Side-chain substitutions in a minibinder against nucleoside 2-deoxyribosyltransferase

The starting design was an 85-residue minibinder of three helices, which lay against a largely helical surface of nucleoside 2-deoxyribosyltransferase. All structures and binding outcomes described here were computed by a model, and none was measured.

Target sequence: MTNPDTLLVYLAGHIHGGWRDHVRKLCAEKGLEITFKGPCEDHGLSDDIGVKVLGVSESNVGESGYFPRVKDDLGGRVNDLRTRVWIARCDLLIAYFDEDHTNYRQWNTSSDIGEAARHNKPVIVVHGPGFRHSLKELDARADFVVNNLEQAVETLAYICEK

Starting binder: SLTLSAEEARRIADELYERYRRIIERRMRRRGPGGDEEDDADDLEELEQFRRSAQNLLRDYIAGEISVYEFRRDVRGMREFLLLQ

This is the structural model for those sequences.
Amino acid sequence: MTNPDTLLVYLAGHIHGGWRDHVRKLCAEKGLEITFKGPCEDHGLSDDIGVKVLGVSESNVGESGYFPRVKDDLGGRVNDLRTRVWIARCDLLIAYFDEDHTNYRQWNTSSDIGEAARHNKPVIVVHGPGFRHSLKELDARADFVVNNLEQAVETLAYICEK
Amino acid sequence: SLTLSAEEARRIADELYERYRRIIERRMRRRGPGGDEEDDADDLEELEQFRRSAQNLLRDYIAGEISVYEFRRDVRGMREFLLLQ
Repeated sequence: MTNPDTLLVYLAGHIHGGWRDHVRKLCAEKGLEITFKGPCEDHGLSDDIGVKVLGVSESNVGESGYFPRVKDDLGGRVNDLRTRVWIARCDLLIAYFDEDHTNYRQWNTSSDIGEAARHNKPVIVVHGPGFRHSLKELDARADFVVNNLEQAVETLAYICEK
Repeated sequence: SLTLSAEEARRIADELYERYRRIIERRMRRRGPGGDEEDDADDLEELEQFRRSAQNLLRDYIAGEISVYEFRRDVRGMREFLLLQ
């Protein structure tokens, strides 16, 4: 159980560009008491966590597999655990679709939205006009749609208003 | 499963495309013959982008650039996207 006086927000989206730092900075400037969760932002740790926990290395992976593939598989499994734990515990999820990162890897953000929906968590979708058509059906299902991160923070500020 | 044959992976990628194609075709049918040609063209472009994404995922898996776990995880994400349509 998180602190009931602090809003817990899950930040879903790509891992590049520093947008999570930008959101946190804007919220801090407004004095908002928000705890943010999301993917592990230490990308080295995130990549290595599975093999680190299990003590697997290139020298001991043996005939069971090719080390880079084993590392990616085990890391992915641990990162999925982290994601499921924090989405299930969040008060709301922000899904950020960045126009500069439109590749097929956006599917993880769709998966996070699906997980939030299974737990009846509110979802705010953030995307610019370049996504208007491609995300039309998702927008219709979202609880609120905004066009940039500043608008998302303004929405959080209102939610936090006493 | 810890393994997925190339044939099985291909079937999954094909199924993803076929599901979205049916959704897009149904959407265009509901719009009717007098529908906006711009909206139809946009829908077909989205369908083509989705097809390309599925083929890239398949290619990455077959080339060994992603694990079977990552392949299945991305497939799950694409299926969630389809459920939201």

The binder's third helix supplied much of the interface: Tyr69, Arg73 and Arg76 converged on target Asp80, while binder Glu80 paired with target Arg118. Phe50 and Ser53 of the second helix joined Met78 and Phe81 of the third around target Trp107. Earlier in the second helix, Asp42, Asp43 and Glu46 met target His133 and Ser134.

Round 1 tested Arg76→Tyr in the binder, and predicted affinity fell relative to the starting design, which remained the baseline. Arginine had formed a salt bridge with target Asp80. The variant could not be placed reliably, but a neutral ring cannot replace that charge pairing, which probably mattered.

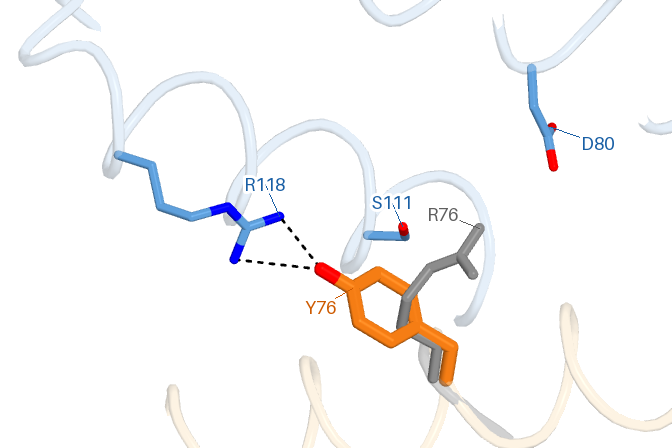
Arg76→Tyr beside target Asp80, Ser111 and Arg118, with the old side chain gray, the new one orange and target residues blue. In every panel, a dashed line is a polar contact in that particular model; the text goes by what most predictions agree on, which may be fewer bonds.

In round 2, Asp43→Thr underperformed in silico and was dropped. Aspartate had hydrogen-bonded to target His133 through both side chain and backbone. No dependable pose emerged with threonine, whose neutral, branched side chain may be a poorer partner for the histidine.

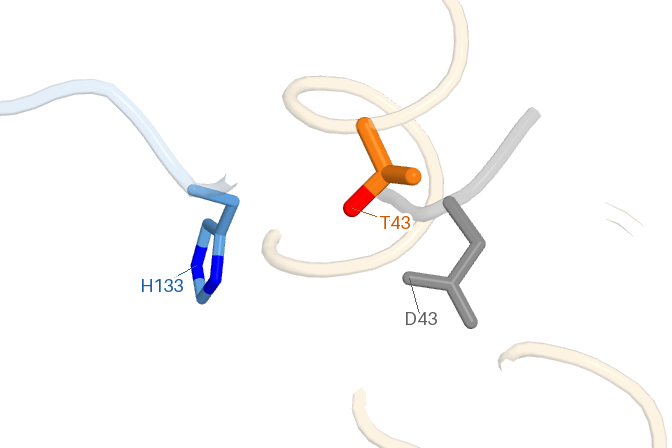
Asp43→Thr beside target His133.

Arg27→Tyr, in round 3, left predicted affinity about level. This first-helix position still rested against target Glu137 but lost its salt bridge there, while binder Asp43 gained one with target Lys136. The two changes may have offset each other, and the baseline kept arginine.

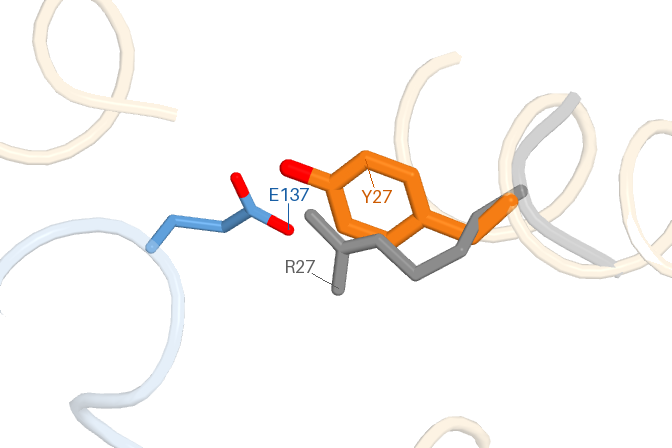
Arg27→Tyr beside target Glu137.

Round 4 combined Asp60→Trp, Tyr69→His and Asp74→Phe, with little change in predicted binding. Position 60 had no consistent target contact before or after. His69 preserved the hydrogen bond to target Asp80 and most of the tyrosine's packing, and Phe74 settled against target Trp107, which the aspartate had only grazed. Added contacts thus brought no net gain, and none of the three was kept.

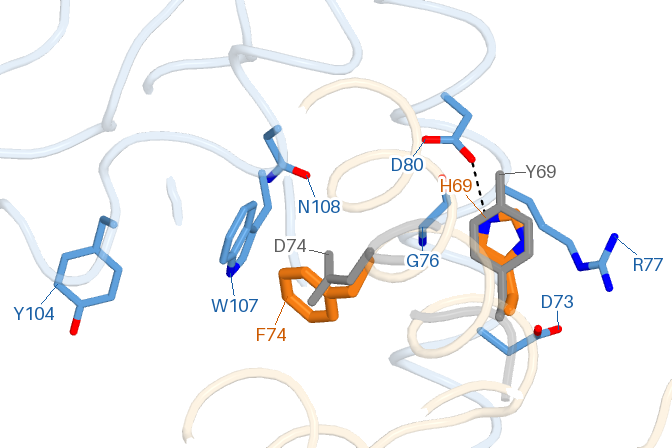
Tyr69→His and Asp74→Phe with target residues including Gly76, Asp80 and Trp107.

In round 5, Ser53→Asn was computed to be roughly neutral. Serine had packed against target Trp107, whereas asparagine only brushed that ring and Tyr104. New contacts elsewhere, including binder Leu57 against target Tyr104, may have compensated. The baseline was unchanged.

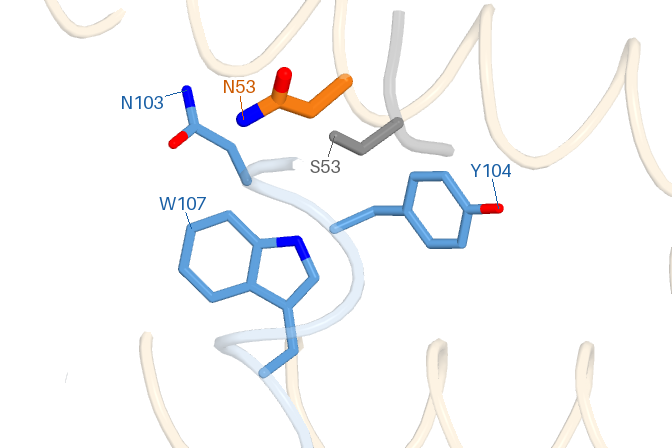
Ser53→Asn near target Asn103, Tyr104 and Trp107.

Round 6 paired Ile66→Tyr with Tyr69→Gln and gave a poorer predicted binder, which was set aside. Ile66, in a loop, had made no lasting contact, while Tyr69 had lain across target Asp73, Gly76, Arg77 and Asp80. Losing that ring is a plausible cause, but the variant's pose was uncertain and neither substitution was tested alone.

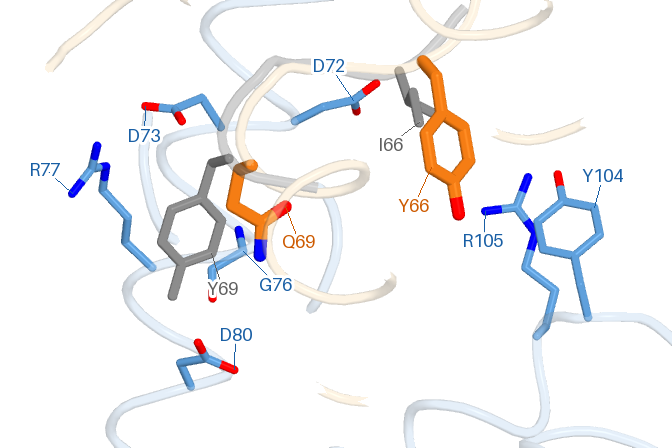
Tyr69→Gln and Ile66→Tyr laid onto the earlier design's pose, near target Asp73, Gly76, Arg77 and Asp80.

Leu57→Tyr and Glu80→His, together in round 7, were predicted to diminish binding and were discarded. Leu57 had no regular partner, but binder Glu80 had packed against target Ser110, Ser111 and Gly114 and formed a salt bridge with Arg118. Removing its negative charge may have hurt, although there was no trustworthy pose to inspect.

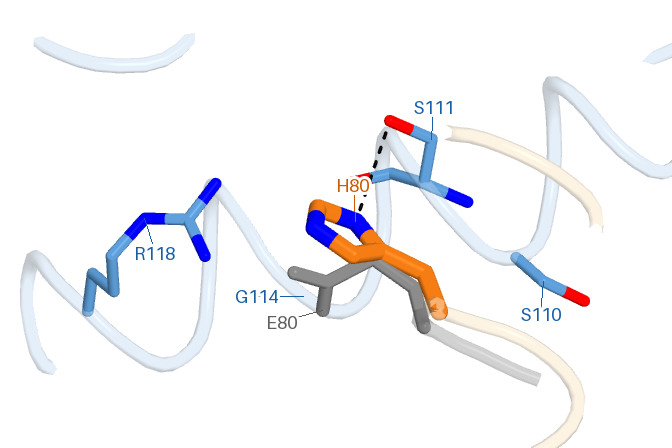
Glu80→His with target Ser110, Ser111, Gly114 and Arg118.

Round 8 introduced Asp43→Ser and Ser53→Phe, and the pair was computed to be unfavorable. One substitution removed the carboxylate bonded to target His133, and the other put a bulky ring where a small residue had met target Trp107. Either could explain why the model found no clear placement. The starting design remained the baseline.

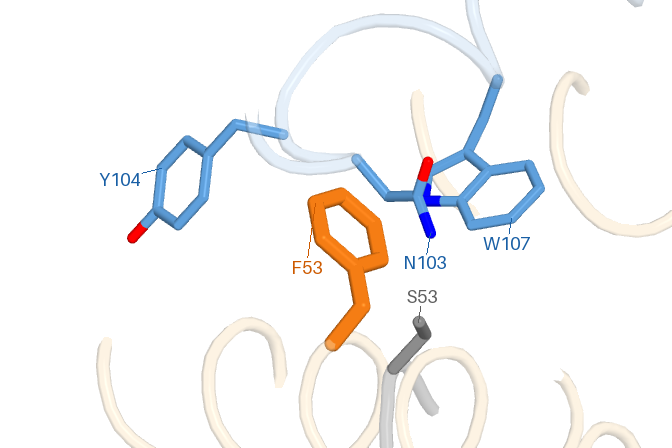
Ser53→Phe near target Asn103, Tyr104 and Trp107.

With Asp42→Glu, Asp74→Asn and Leu84→Phe in round 9, predicted affinity rose, and the variant became the baseline. The longer Glu42 added a hydrogen bond to target His133, and Asn74 packed against target Tyr104. Where Leu84 had contacted only target Arg141, phenylalanine also reached Ile113 and Leu138, nonpolar partners well suited to an aromatic ring. Binder Arg27 meanwhile lost contact with target Glu137. The gain could not be assigned to any one substitution.

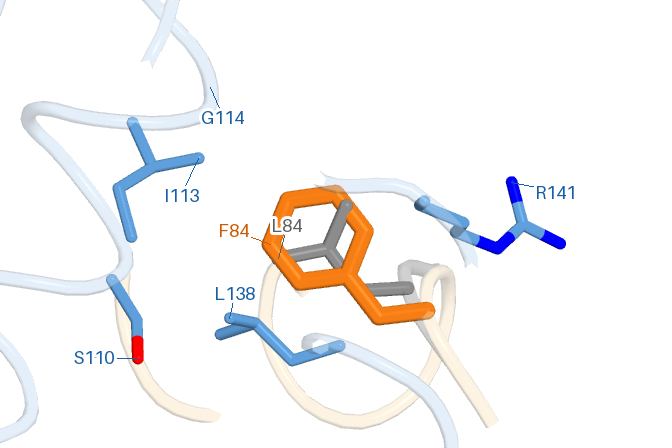
Leu84→Phe with target residues including Ile113, Leu138 and Arg141.

In round 10, Leu83→Ser outperformed that baseline in silico and was carried forward. Leucine, near the end of the third helix, had scarcely reached target Arg141, whereas the serine's backbone hydrogen-bonded to it. A smaller side chain perhaps let the helix end settle closer, although binder Phe50 lost its packing against target Trp107.

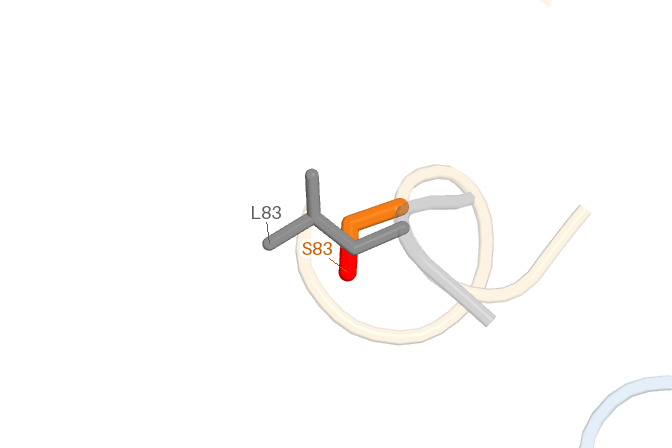
Leu83→Ser, with no target residue close enough to be drawn.

Round 11 tried Tyr69→Glu, which lowered predicted affinity, so tyrosine stayed. Glutamate touched target Asp72, Asp73 and Gly76 but gave up Arg77 and the hydrogen bond to Asp80. The salt bridge from binder Arg73 to target Asp80 also disappeared. A negative charge was probably unwelcome among these aspartates.

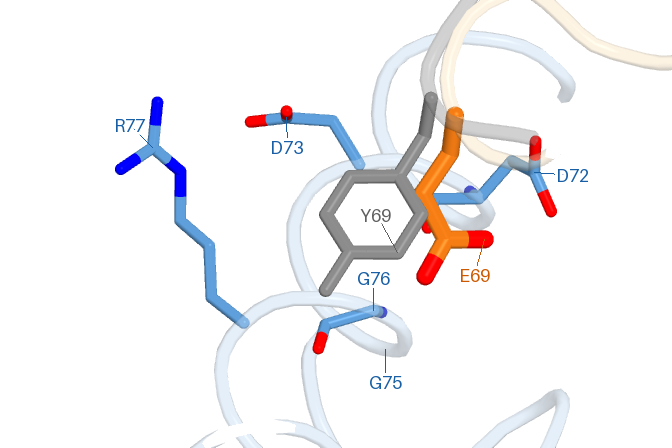
Tyr69→Glu, with the old binder laid onto the new pose, near target Asp72, Asp73, Gly76 and Arg77.

Glu46→Ala, in round 12, was predicted to boost binding and joined the baseline. Alanine kept the contact with target Ser134, while binder Asp43 gained packing against target His133 and binder Phe50 returned to target Trp107. The glutamate had formed no salt bridge with the target, and trimming it may have let the second helix fit more snugly.

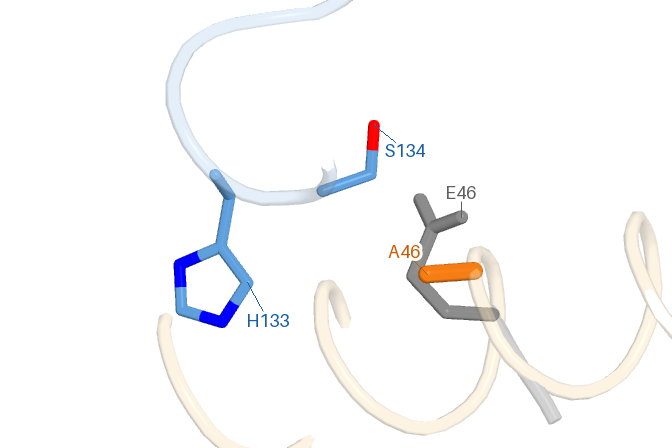
Glu46→Ala beside target His133 and Ser134.

Round 13 brought Glu42→Leu and Glu70→Asp, yielding a better predicted binder and a new baseline. Leu42 still lay against target His133, without the hydrogen bond. Asp70 kept a salt bridge with target Arg105 and no longer packed against the like-charged target Asp72, though it remained close. Repulsion may have eased, but the contacts did not clearly explain the gain, especially as binder Ser83 lost its bond to target Arg141.

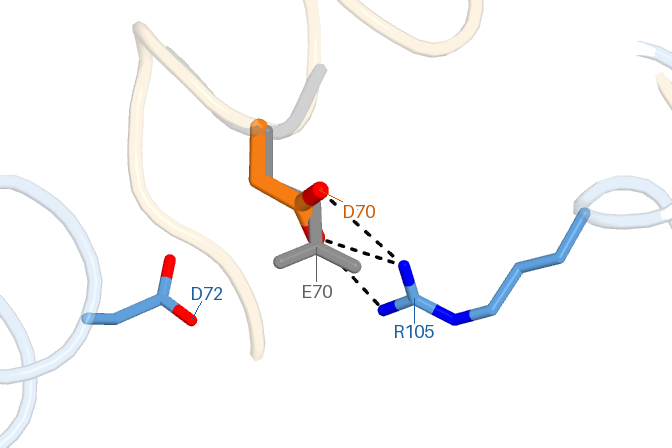
Glu70→Asp with target Asp72 and Arg105.

In round 14, Leu42→Glu, Ser53→Asn and Glu80→Gln made predicted affinity fall sharply, and all were rejected. Glu42 regained its hydrogen bond to target His133, and Asn53 added one to the backbone of target Thr102 while losing packing against Trp107. Gln80 retained its packing but lost the salt bridge to target Arg118, and binder Ser67 lost its hydrogen bonds to target Asp72. The missing charge at binder position 80 is a likely contributor, consistent with round 7, though it was never isolated.

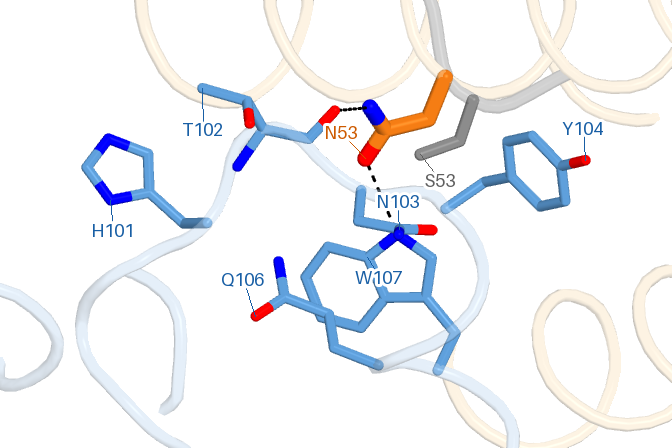
Ser53→Asn with target residues including Thr102, Tyr104 and Trp107.

Round 15 tested Asp43→Glu with Ser53→Thr, and the variant underperformed the baseline in silico. Glu43 kept a hydrogen bond to target His133 and added a salt bridge with Lys136. Thr53 still packed against target Tyr104 and Trp107 but lacked the serine's hydrogen bond to the latter, and binder Ala46 parted from target Ser134. These losses may have outweighed the new charge pair, and neither substitution was kept.

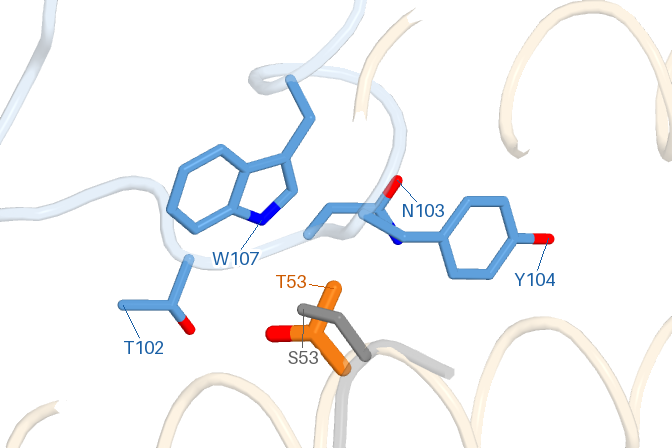
Ser53→Thr near target Thr102, Asn103, Tyr104 and Trp107.

The best design overall was the round 13 baseline, a far better predicted binder than the start, with a confidently modelled interface. It carried Asp42→Leu, Glu46→Ala, Glu70→Asp, Asp74→Asn, Leu83→Ser and Leu84→Phe.

Final binder: SLTLSAEEARRIADELYERYRRIIERRMRRRGPGGDEEDDALDLEALEQFRRSAQNLLRDYIAGEISVYDFRRNVRGMREFLSFQ

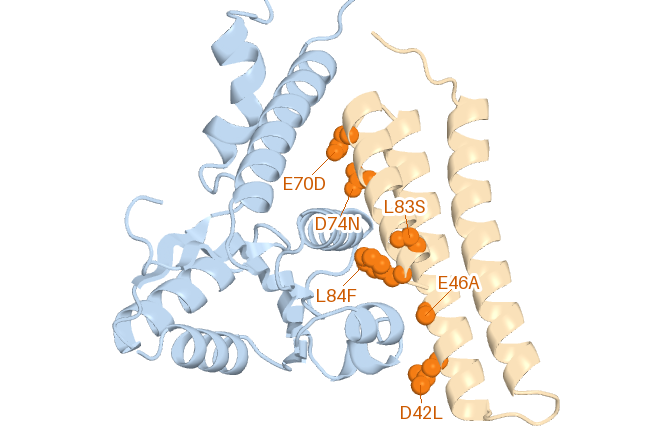
The whole final complex, with the target pale blue, the binder pale orange and side chains that differ from the start as orange spheres.

Against this target, the predictions favored complementary charges along the binder's third helix: Arg73 and Arg76 for target Asp80, Glu80 for target Arg118, and Asp70 for target Arg105. Binder position 69 appeared to suit a ring able to form a hydrogen bond, with tyrosine retained and histidine tolerated in one combination. Nonpolar packing came from binder Phe50, Met78 and Phe81 around target Trp107, and from binder Phe84 against target Ile113 and Leu138. Phe84, like Leu42, Asp70 and Asn74, was supported only as part of a combination.

The predictions also favored small side chains in the binder, alanine at 46 and serine at 83, along with keeping Asp43 by target His133 and Ser53 by target Trp107. They argued against an acid at binder position 69 and against giving up the salt bridges of Arg76 or, less certainly, Glu80, even when new hydrogen bonds appeared elsewhere.